Design review of a minibinder against an L,D-transpeptidase domain protein

The starting design was an 80-residue helical minibinder set against an L,D-TPase catalytic domain-containing protein from the Microgenomates group. All structures and binding effects described here were computed, and none was tested by experiment.

Target sequence: MGRKHIYVNLKTQTLSAYYGDELFMETPISSGLWGKTPTGEFTIWIKLRSTTMSGGSGADYYNLPNVPYVMFFSNSKVPASRGFSMHGTYWHNNFGHPMSHGCINMKTTDVAKLYEWANPQTDGNTTHSSKTNPGTKITIYNGS

Starting design: QRRITDAESFLEVAFEANEKFANGELDEEEAAEYIIDRFDPDFAEELRKIVRENRHDPDVTYKILYKIQKRFGGGYLFNV

Folding the sequences together gives this model.
């Protein structure tokens, strides 16, 4: 019996998800330009089936309604307030190339499957991790 | 040298600039200038004005990317 683990290789722009030694998914993704996606060991702390993502101010304001299948991750060095996530993407199809401000952009059909597979076990539209329902681990790294 | 004239050429140049950043050839500011230099002089100057006005902002590169993608009728190609 293995544990679930997600790996993101920023060099190859590839996500792979494992249950023990068993590969569940391997797919191209788009991470942040200019090295903006943090490396390290993370866990998923909340999943949202859909959410509006907005930020910035004045000329930098952005608003992306109905971003699908959002899984926020964090660790002690990169806390939840930094807002990093894996999520679906309806605005581009350039997976395999860095495209984002730091989040991991995924093809919506792929992340829909990953969302249901990943812990915390999905319960409704918003699912929080807890001590008894911890989030799936994510290793983000620059491979060779 | 190729000029940026549409969304496709913009993406090609942006991917190229990011590769040069990733291999240490350019820093982030130099990568922005690499992209800017491929536009017509009037728009390039408009983008350089944004850089000058925001030179202390660590997200200045994203500000110019937003400006560029609006020119091609796109929403938020480079986004969260």
């Amino acid at each position: 019996m293995g544990r679930k683990h997600i790996y993101v290789n920023l060099k190859t722009q590839t996500l792979s998800a494992y249950y023990g030694d068993e590969l569940f998914m391997e797919t191209p993704i788009s991470s942040g330009l200019w090295g903006k996606t943090p490396t390290g060991e993370f866990t998923i702390w909340i999943k949202l089936r859909s959410t509006t993502m907005s930020g910035g101010s004045g000329a930098d304001y952005y608003n992306l309604p109905n971003v699908p299948y959002v899984m926020f991750f964090s660790n002690s060095k990169v806390p939840a307030s930094r807002g990093f996530s894996m999520h679906g993407t309806y605005w581009h199809n350039n997976f395999g190339h860095p495209m984002s401000h730091g989040c991991i952009n995924m093809k919506t059909t792929d992340v829909a499957k990953l969302y249901e597979w990943a812990n915390p076990q999905t319960d409704g539209n918003t699912t929080h991790s807890s001590k008894t329902n911890p989030g799936t681990k994510i290793t983000i790294y620059n491979g060779s | 040298q190729r000029r940026i004239t549409d969304a496709e050429s913009f993406l090609e140049v942006a991917f190229e600039a990011n590769e040069k950043f990733a291999n240490g050839e350019l820093d982030e500011e130099e990568a922005a200038e690499y992209i800017i230099d491929r536009f017509d002089p009037d728009f390039a100057e408009e983008l350089r004005k944004i850089v000058r006005e925001n030179r202390h902002d660590p997200d200045v590169t994203y500000k110019i990317l937003y400006k560029i993608q609006k020119r091609f009728g796109g929403g938020y190609l480079f986004n969260v």

The binder surrounded target Trp34 with Ala17, Asn18 and Phe21 from helix 1, Glu28, Ala31 and Ile35 from helix 2, and Thr61 and Tyr62 from helix 4. Earlier in helix 1, Phe15 lay against target Asn94, His97 and Met99, the last of which also met binder Leu11. Salt bridges joined binder Glu28 to target Lys36 and binder Lys63 to target Asp60. The binder's C-terminal tail made backbone hydrogen bonds with target Met99, His101 and Cys103, and ended with Val80 among target Met53, Tyr62 and Trp91. Each variant was made from, and compared with, the best design at that point, called the template.

1. The mutant with glutamate in place of Gln69 was predicted to bind the target more avidly than the starting design. Neither side chain at this helix 4 position kept a lasting contact with the target. Elsewhere, binder Leu11 came away from target Met99, and binder Tyr76 from target Leu64. The substitution added a negative charge with little change in shape, but the contacts did not explain the gain. Glu69 was carried forward.

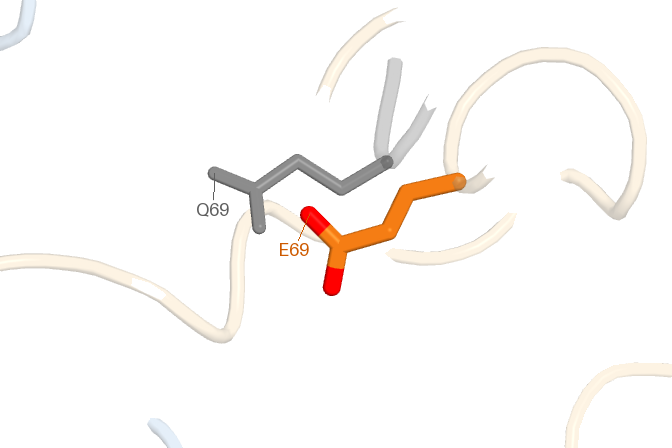
Glutamate (orange) in place of binder Gln69 (gray), with no target residue, blue in other close-ups, near enough to be drawn. Dashes in these pictures mark polar contacts in a single prediction; the description keeps to bonds found in a majority of the models.

2. With aspartate in place of Phe21, the variant bound far more weakly than the template in the prediction. The phenyl ring on helix 1 had rested against target Trp34, and the variant could not be placed reliably on the target. A short, charged side chain was probably a poor partner for the broad indole ring of tryptophan. Phe21 stayed.

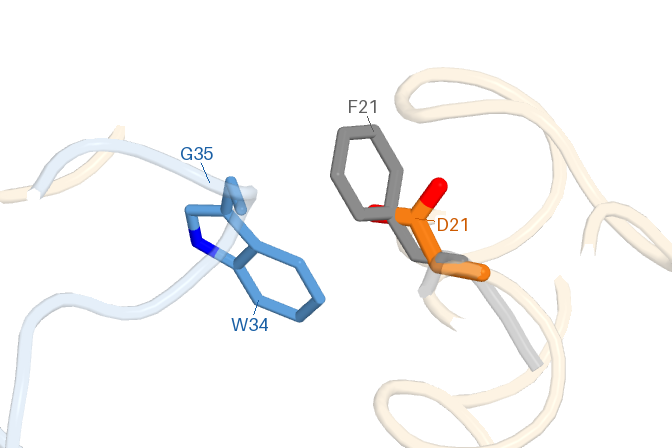
Aspartate in place of binder Phe21, laid onto the template's pose, with target Trp34 and Gly35.

3. Had histidine been adopted in place of Leu11, the target would have been held far more weakly, according to the prediction. In the template, this helix 1 leucine only grazed target Asn94, yet the variant had no dependable binding arrangement. So faint a contact hardly accounted for the loss. The leucine may have supported the binder's own packing in a way that a polar ring could not, and it was retained.

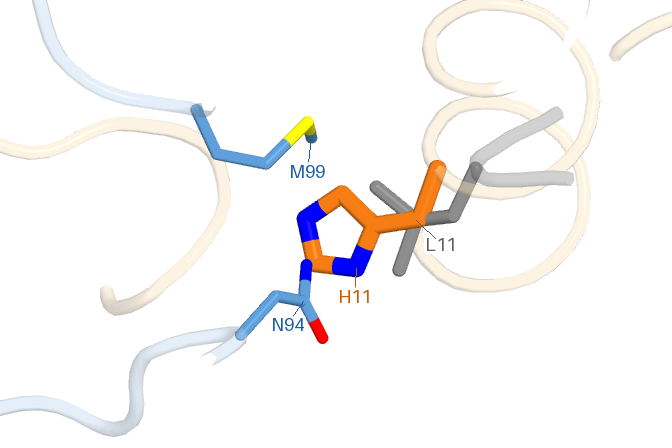
Histidine in place of binder Leu11, near target Asn94 and Met99.

4. Given methionine in place of Phe15, computed binding dropped sharply below that of the template. The helix 1 phenylalanine had covered target Asn94, His97 and Met99, whereas the variant's position on the target was uncertain. Methionine is hydrophobic but narrow and flexible, which suggested that this patch needed a flat, rigid surface as well. The substitution was dropped.

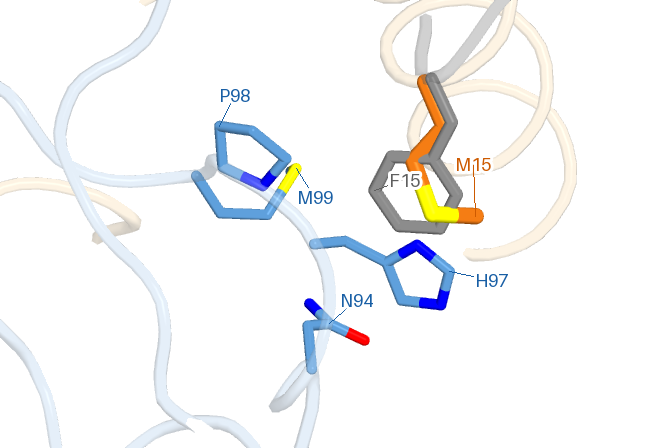
Methionine in place of binder Phe15, with target Asn94, His97, Pro98 and Met99.

5. The binder bearing isoleucine in place of Phe15 was expected to stick to the target far worse than the template. Isoleucine still met target His97 but no longer reached Asn94 or Met99. New contacts from binder Leu11 to target Met99 and from binder Tyr66 to target His101 did not compensate. The shorter, branched side chain apparently could not span the patch as the ring had, and Phe15 remained.

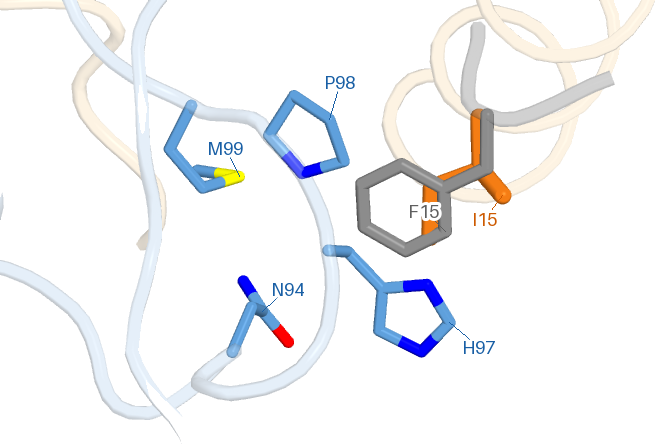
Isoleucine in place of binder Phe15, with target Asn94, His97, Pro98 and Met99.

6. With valine in place of Ile35, the binder was predicted to underperform the template by a wide margin. This helix 2 isoleucine had only brushed target Trp34, but removing a single carbon left no convincing model of the complex. The direct contact was too slight to explain that, although Ile35 may have helped space the helices around the tryptophan. The template was unchanged.

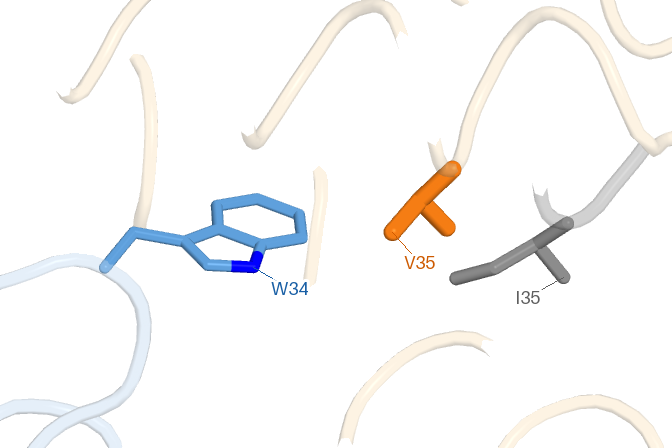
Valine in place of binder Ile35, beside target Trp34.

7. The mutant with tryptophan in place of Thr61 was expected to bind much less avidly than the template. From helix 4, the threonine had both lain against target Trp34 and hydrogen-bonded to it. No trustworthy placement emerged for the variant. It lacked the threonine hydroxyl, and its bulky ring probably competed for the space that the target's tryptophan occupied. Thr61 was kept.

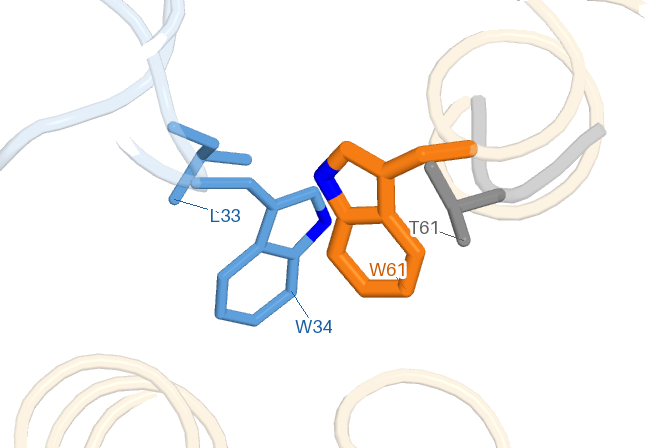
Tryptophan in place of binder Thr61, with target Leu33 and Trp34.

8. Set against the template, the variant with alanine in place of Leu11 was modeled as a far weaker binder. The leucine's marginal contact with target Asn94 again offered little explanation, and the variant's binding mode was unresolved. Since both a polar ring and a small side chain had fared poorly here, hydrophobic bulk seemed to matter, perhaps to hold helix 1 in position. Leu11 stayed.

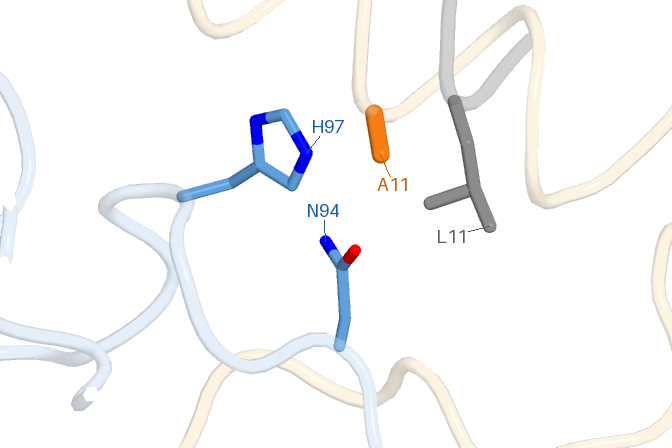
Alanine in place of binder Leu11, near target Asn94 and His97.

9. Had the binder taken glutamine in place of Ala17, glutamine in place of Glu28 and phenylalanine in place of Tyr76, its predicted hold on the target would have been far weaker. In the template, Ala17 on helix 1 and Glu28 on helix 2 flanked target Trp34, while Tyr76 in the tail just reached target Trp91. The variant could not be positioned with confidence. Added bulk at 17, the lost charge at 28 or the missing hydroxyl at 76 could each have contributed, and none was tested alone. All three were discarded.

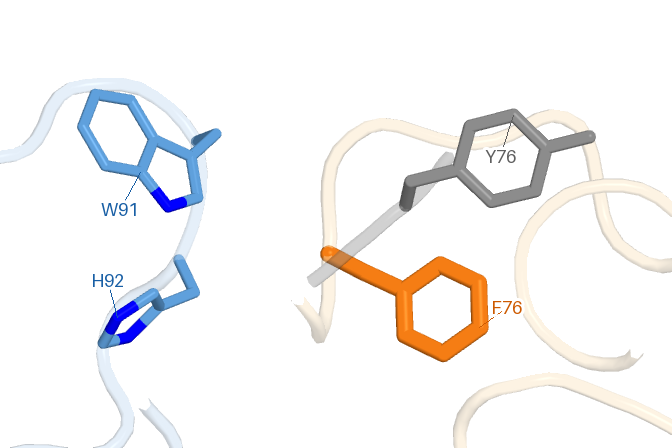
Phenylalanine in place of binder Tyr76, with target Trp91 and His92.

10. Given isoleucine in place of Phe21, predicted binding fell far below the template's. The ring that had leaned on target Trp34 was gone, and no reliable complex was obtained. Taken with the aspartate result, this suggested that hydrophobicity alone was insufficient and that the tryptophan favored an aromatic neighbor. Phe21 was again retained.

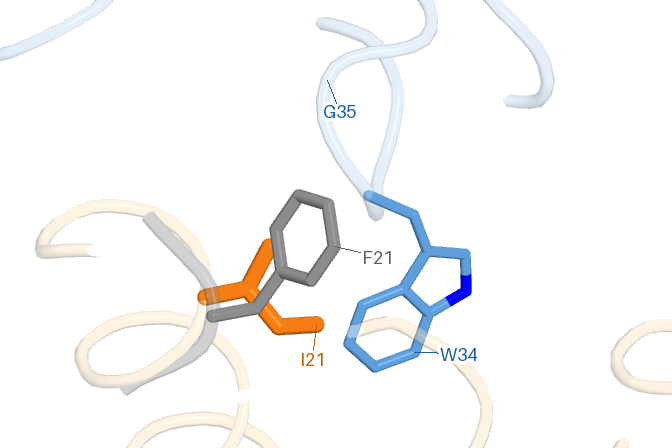
Isoleucine in place of binder Phe21, laid onto the template's pose, with target Trp34 and Gly35.

11. The binder bearing alanine in place of Val80 was computed to stick to the target better than the template. The terminal valine had contacted target Met53, Tyr62, Leu64 and His87. Alanine settled against target Trp91 instead, kept the backbone hydrogen bond to Cys103 and added another to His101. Elsewhere, binder Tyr62 met target Asp60 and binder Lys63 met target Ala59, although binder Asp59 also came close to the like-charged Asp60. The smaller side chain may have let the tail's backbone seat more snugly. Ala80 joined Glu69 in the template.

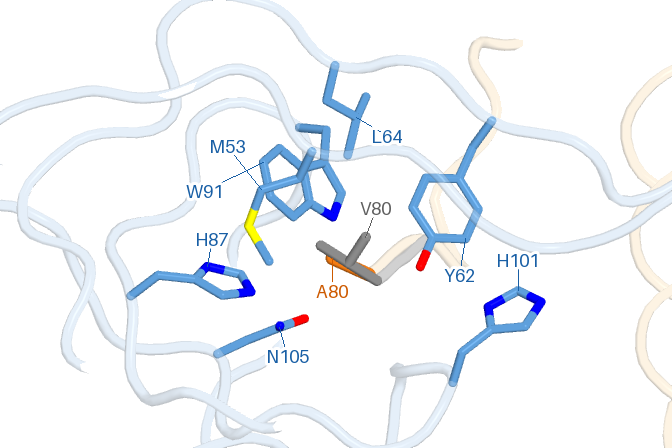
Alanine in place of binder Val80, among target Met53, Tyr62, Leu64, His87, Trp91, His101 and Asn105.

12. With phenylalanine in place of Ala80, the binder fell far short of the new template in predicted binding. The new residue reached target Met53, Ser54, Tyr62, Leu64 and Cys103, but its backbone now bonded to target His87 and Asn105 rather than His101 and Cys103. Binder Lys63 also lost a hydrogen bond to target Ser57. Gains elsewhere, including a backbone bond from binder Asn79 to target His101 and a salt bridge from binder Glu28 to target Lys36, did not make up the difference. The large ring seemed to have won its contacts by displacing the chain end. Ala80 stayed.

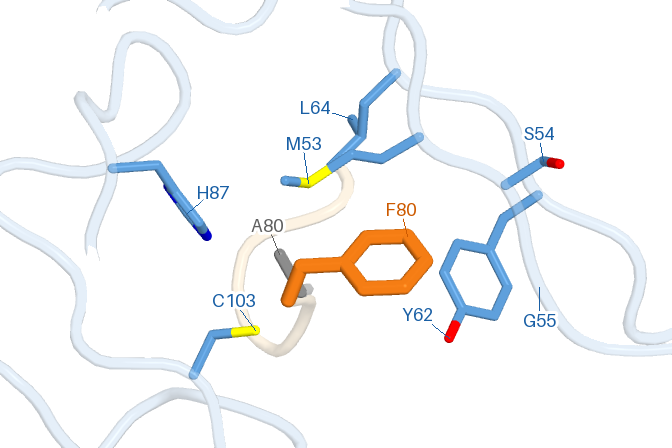
Phenylalanine in place of binder Ala80, among target Met53, Ser54, Gly55, Tyr62, Leu64, His87 and Cys103.

13. The mutant with asparagine in place of Phe15, tyrosine in place of Phe21 and valine in place of Ala80 was predicted to bind far less avidly than the template. Asn15 hydrogen-bonded to target Asn94 and touched His97 but gave up Met99. Tyr21 stayed against target Trp34, bonded to its backbone and reached Gly35. Val80 exchanged the backbone bonds to target His101 and Cys103 for one to Asn105, and binder Tyr62 lost its bond to target Leu33. Earlier results cast suspicion on positions 15 and 80, but this variant could not apportion the loss. It was set aside.

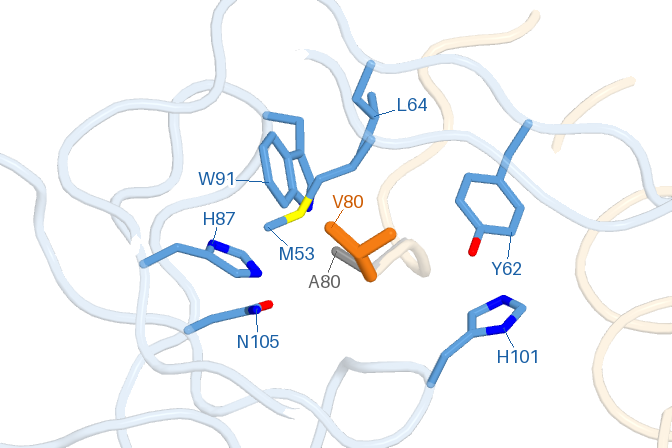
Valine in place of binder Ala80, among target Met53, Tyr62, Leu64, His87, Trp91, His101 and Asn105.

14. Compared with the template, the variant with valine in place of Ala14, glutamine in place of Asn18 and alanine in place of Asn79 was modeled to bind more tightly. On helix 1, Ala14 had scarcely reached target Trp34, whereas Val14 rested on Leu33. Gln18 preserved the asparagine's contacts with target Leu33, Trp34 and Pro98 and its hydrogen bond to the Trp34 backbone. In the tail, Ala79 kept target Tyr62 and Leu64 but lost Trp91. Binder Ala17 and Ile35 closed in on target Trp34, and Glu28 regained its salt bridge to target Lys36. Slightly larger helix 1 side chains may have improved the fit, although no substitution could be credited individually. All three were carried forward.

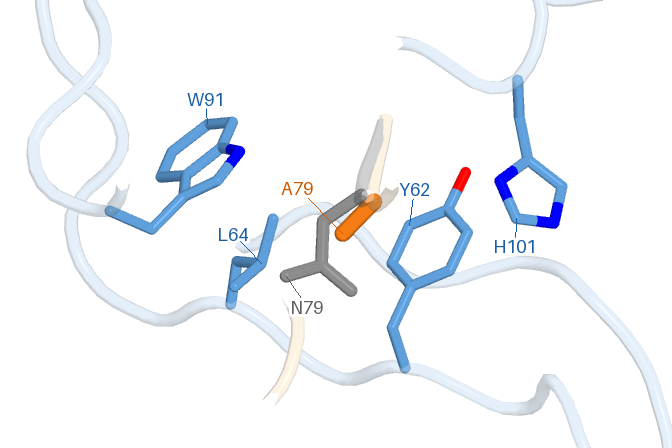
Alanine in place of binder Asn79, with target Tyr62, Leu64, Trp91 and His101.

15. Had phenylalanine been adopted in place of binder Tyr62, the predicted hold on the target would have been about as tight as the template's. The helix 4 ring still lay among target Leu33, Trp34, Lys36, Ser100 and His101. Without the hydroxyl, it lost the hydrogen bonds to the Leu33 and Ser100 backbones, along with the contact to target Asp60. The ring therefore appeared to do most of the work, perhaps because those bonds only repaid the cost of taking a hydroxyl out of water. The template kept its tyrosine.

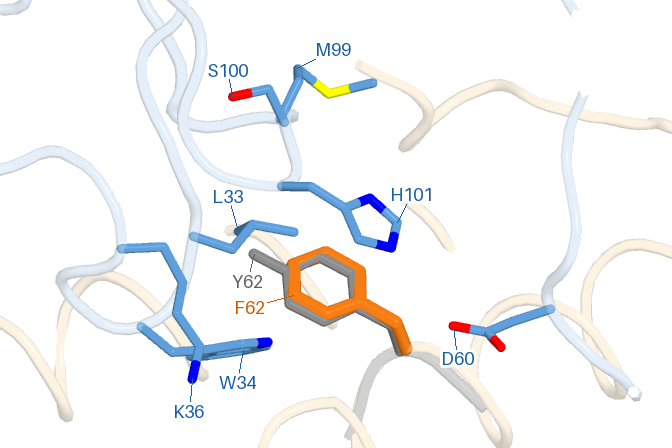
Phenylalanine in place of binder Tyr62, among target Leu33, Trp34, Lys36, Asp60, Met99, Ser100 and His101.

16. Given asparagine back in place of Ala79, computed binding stayed about level with the template. This tail residue kept target Tyr62 and Leu64 and recovered Trp91, while binder Val14 parted from target Leu33 and binder Tyr76 from target Leu64. The reversal suggested that the gain in variant 14 came from Val14, Gln18 or both, though apparently not from the valine's contact with Leu33 alone. Ala79 was retained.

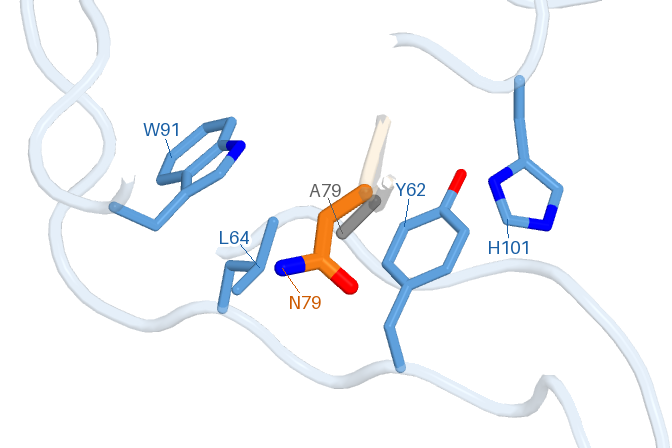
Asparagine in place of binder Ala79, with target Tyr62, Leu64, Trp91 and His101.

17. The binder bearing tyrosine in place of Phe21 was expected to stick to the target about as well as the template. The ring remained against target Trp34, and a new hydrogen bond to that residue's backbone brought no evident benefit. This fitted a need for an aromatic ring at position 21 and made Tyr21 an unlikely cause of the loss in variant 13. Phe21 stayed.

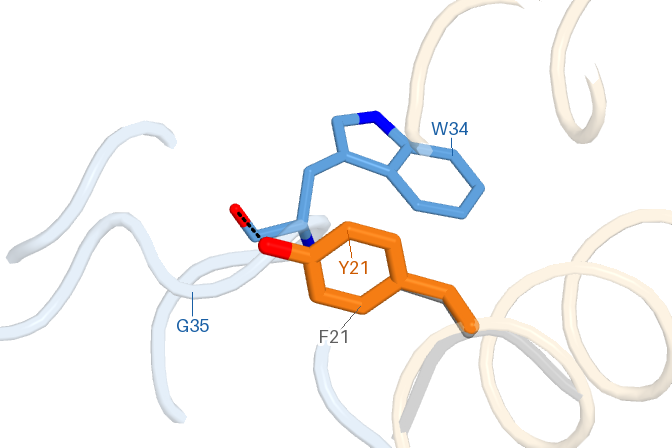
Tyrosine in place of binder Phe21, with target Trp34 and Gly35.

The best design overall was variant 14, which differed from the start by Val14, Gln18, Glu69, Ala79 and Ala80. It was predicted to bind far better than the starting design, and its interface was modeled with confidence.

Final design: QRRITDAESFLEVVFEAQEKFANGELDEEEAAEYIIDRFDPDFAEELRKIVRENRHDPDVTYKILYKIEKRFGGGYLFAA

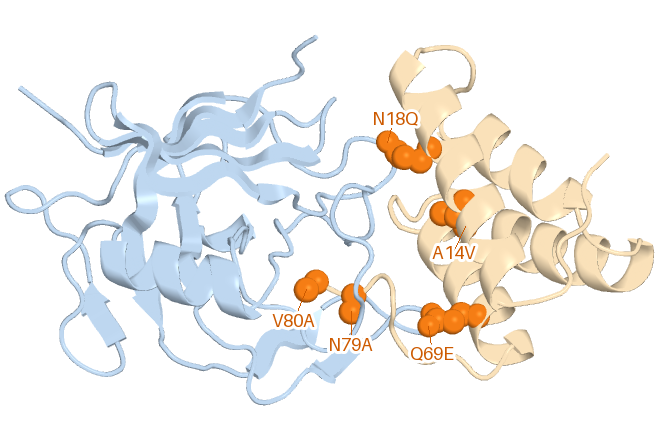
The final complex, with the target in pale blue, the binder in pale orange and the side chains that differ from the start as orange spheres.

The predictions favored a binder that enclosed target Trp34 closely. Binder positions 21 and 62 supplied aromatic rings, with phenylalanine and tyrosine serving about equally at each. Threonine was preferred to tryptophan at 61 and isoleucine to valine at 35, while Val14 and Gln18 were favored as a pair whose effects were never separated. Binder Ala17 and Glu28 also lined this site, but their individual importance remained open. Over target Asn94, His97 and Met99, the preference was for the flat ring of binder Phe15, with a bulky hydrophobic leucine nearby at 11. The tail did best with a small alanine at 80 and its backbone bonded to target Cys103, whereas position 79 accepted alanine or asparagine. Away from the interface, glutamate was favored at 69 for no visible reason.

The predictions argued against non-aromatic side chains at binder positions 15 and 21, small or polar ones at 11, trimming at 35, and large rings at 61 and 80. Overall, they rewarded a close fit in shape more than extra side-chain hydrogen bonds.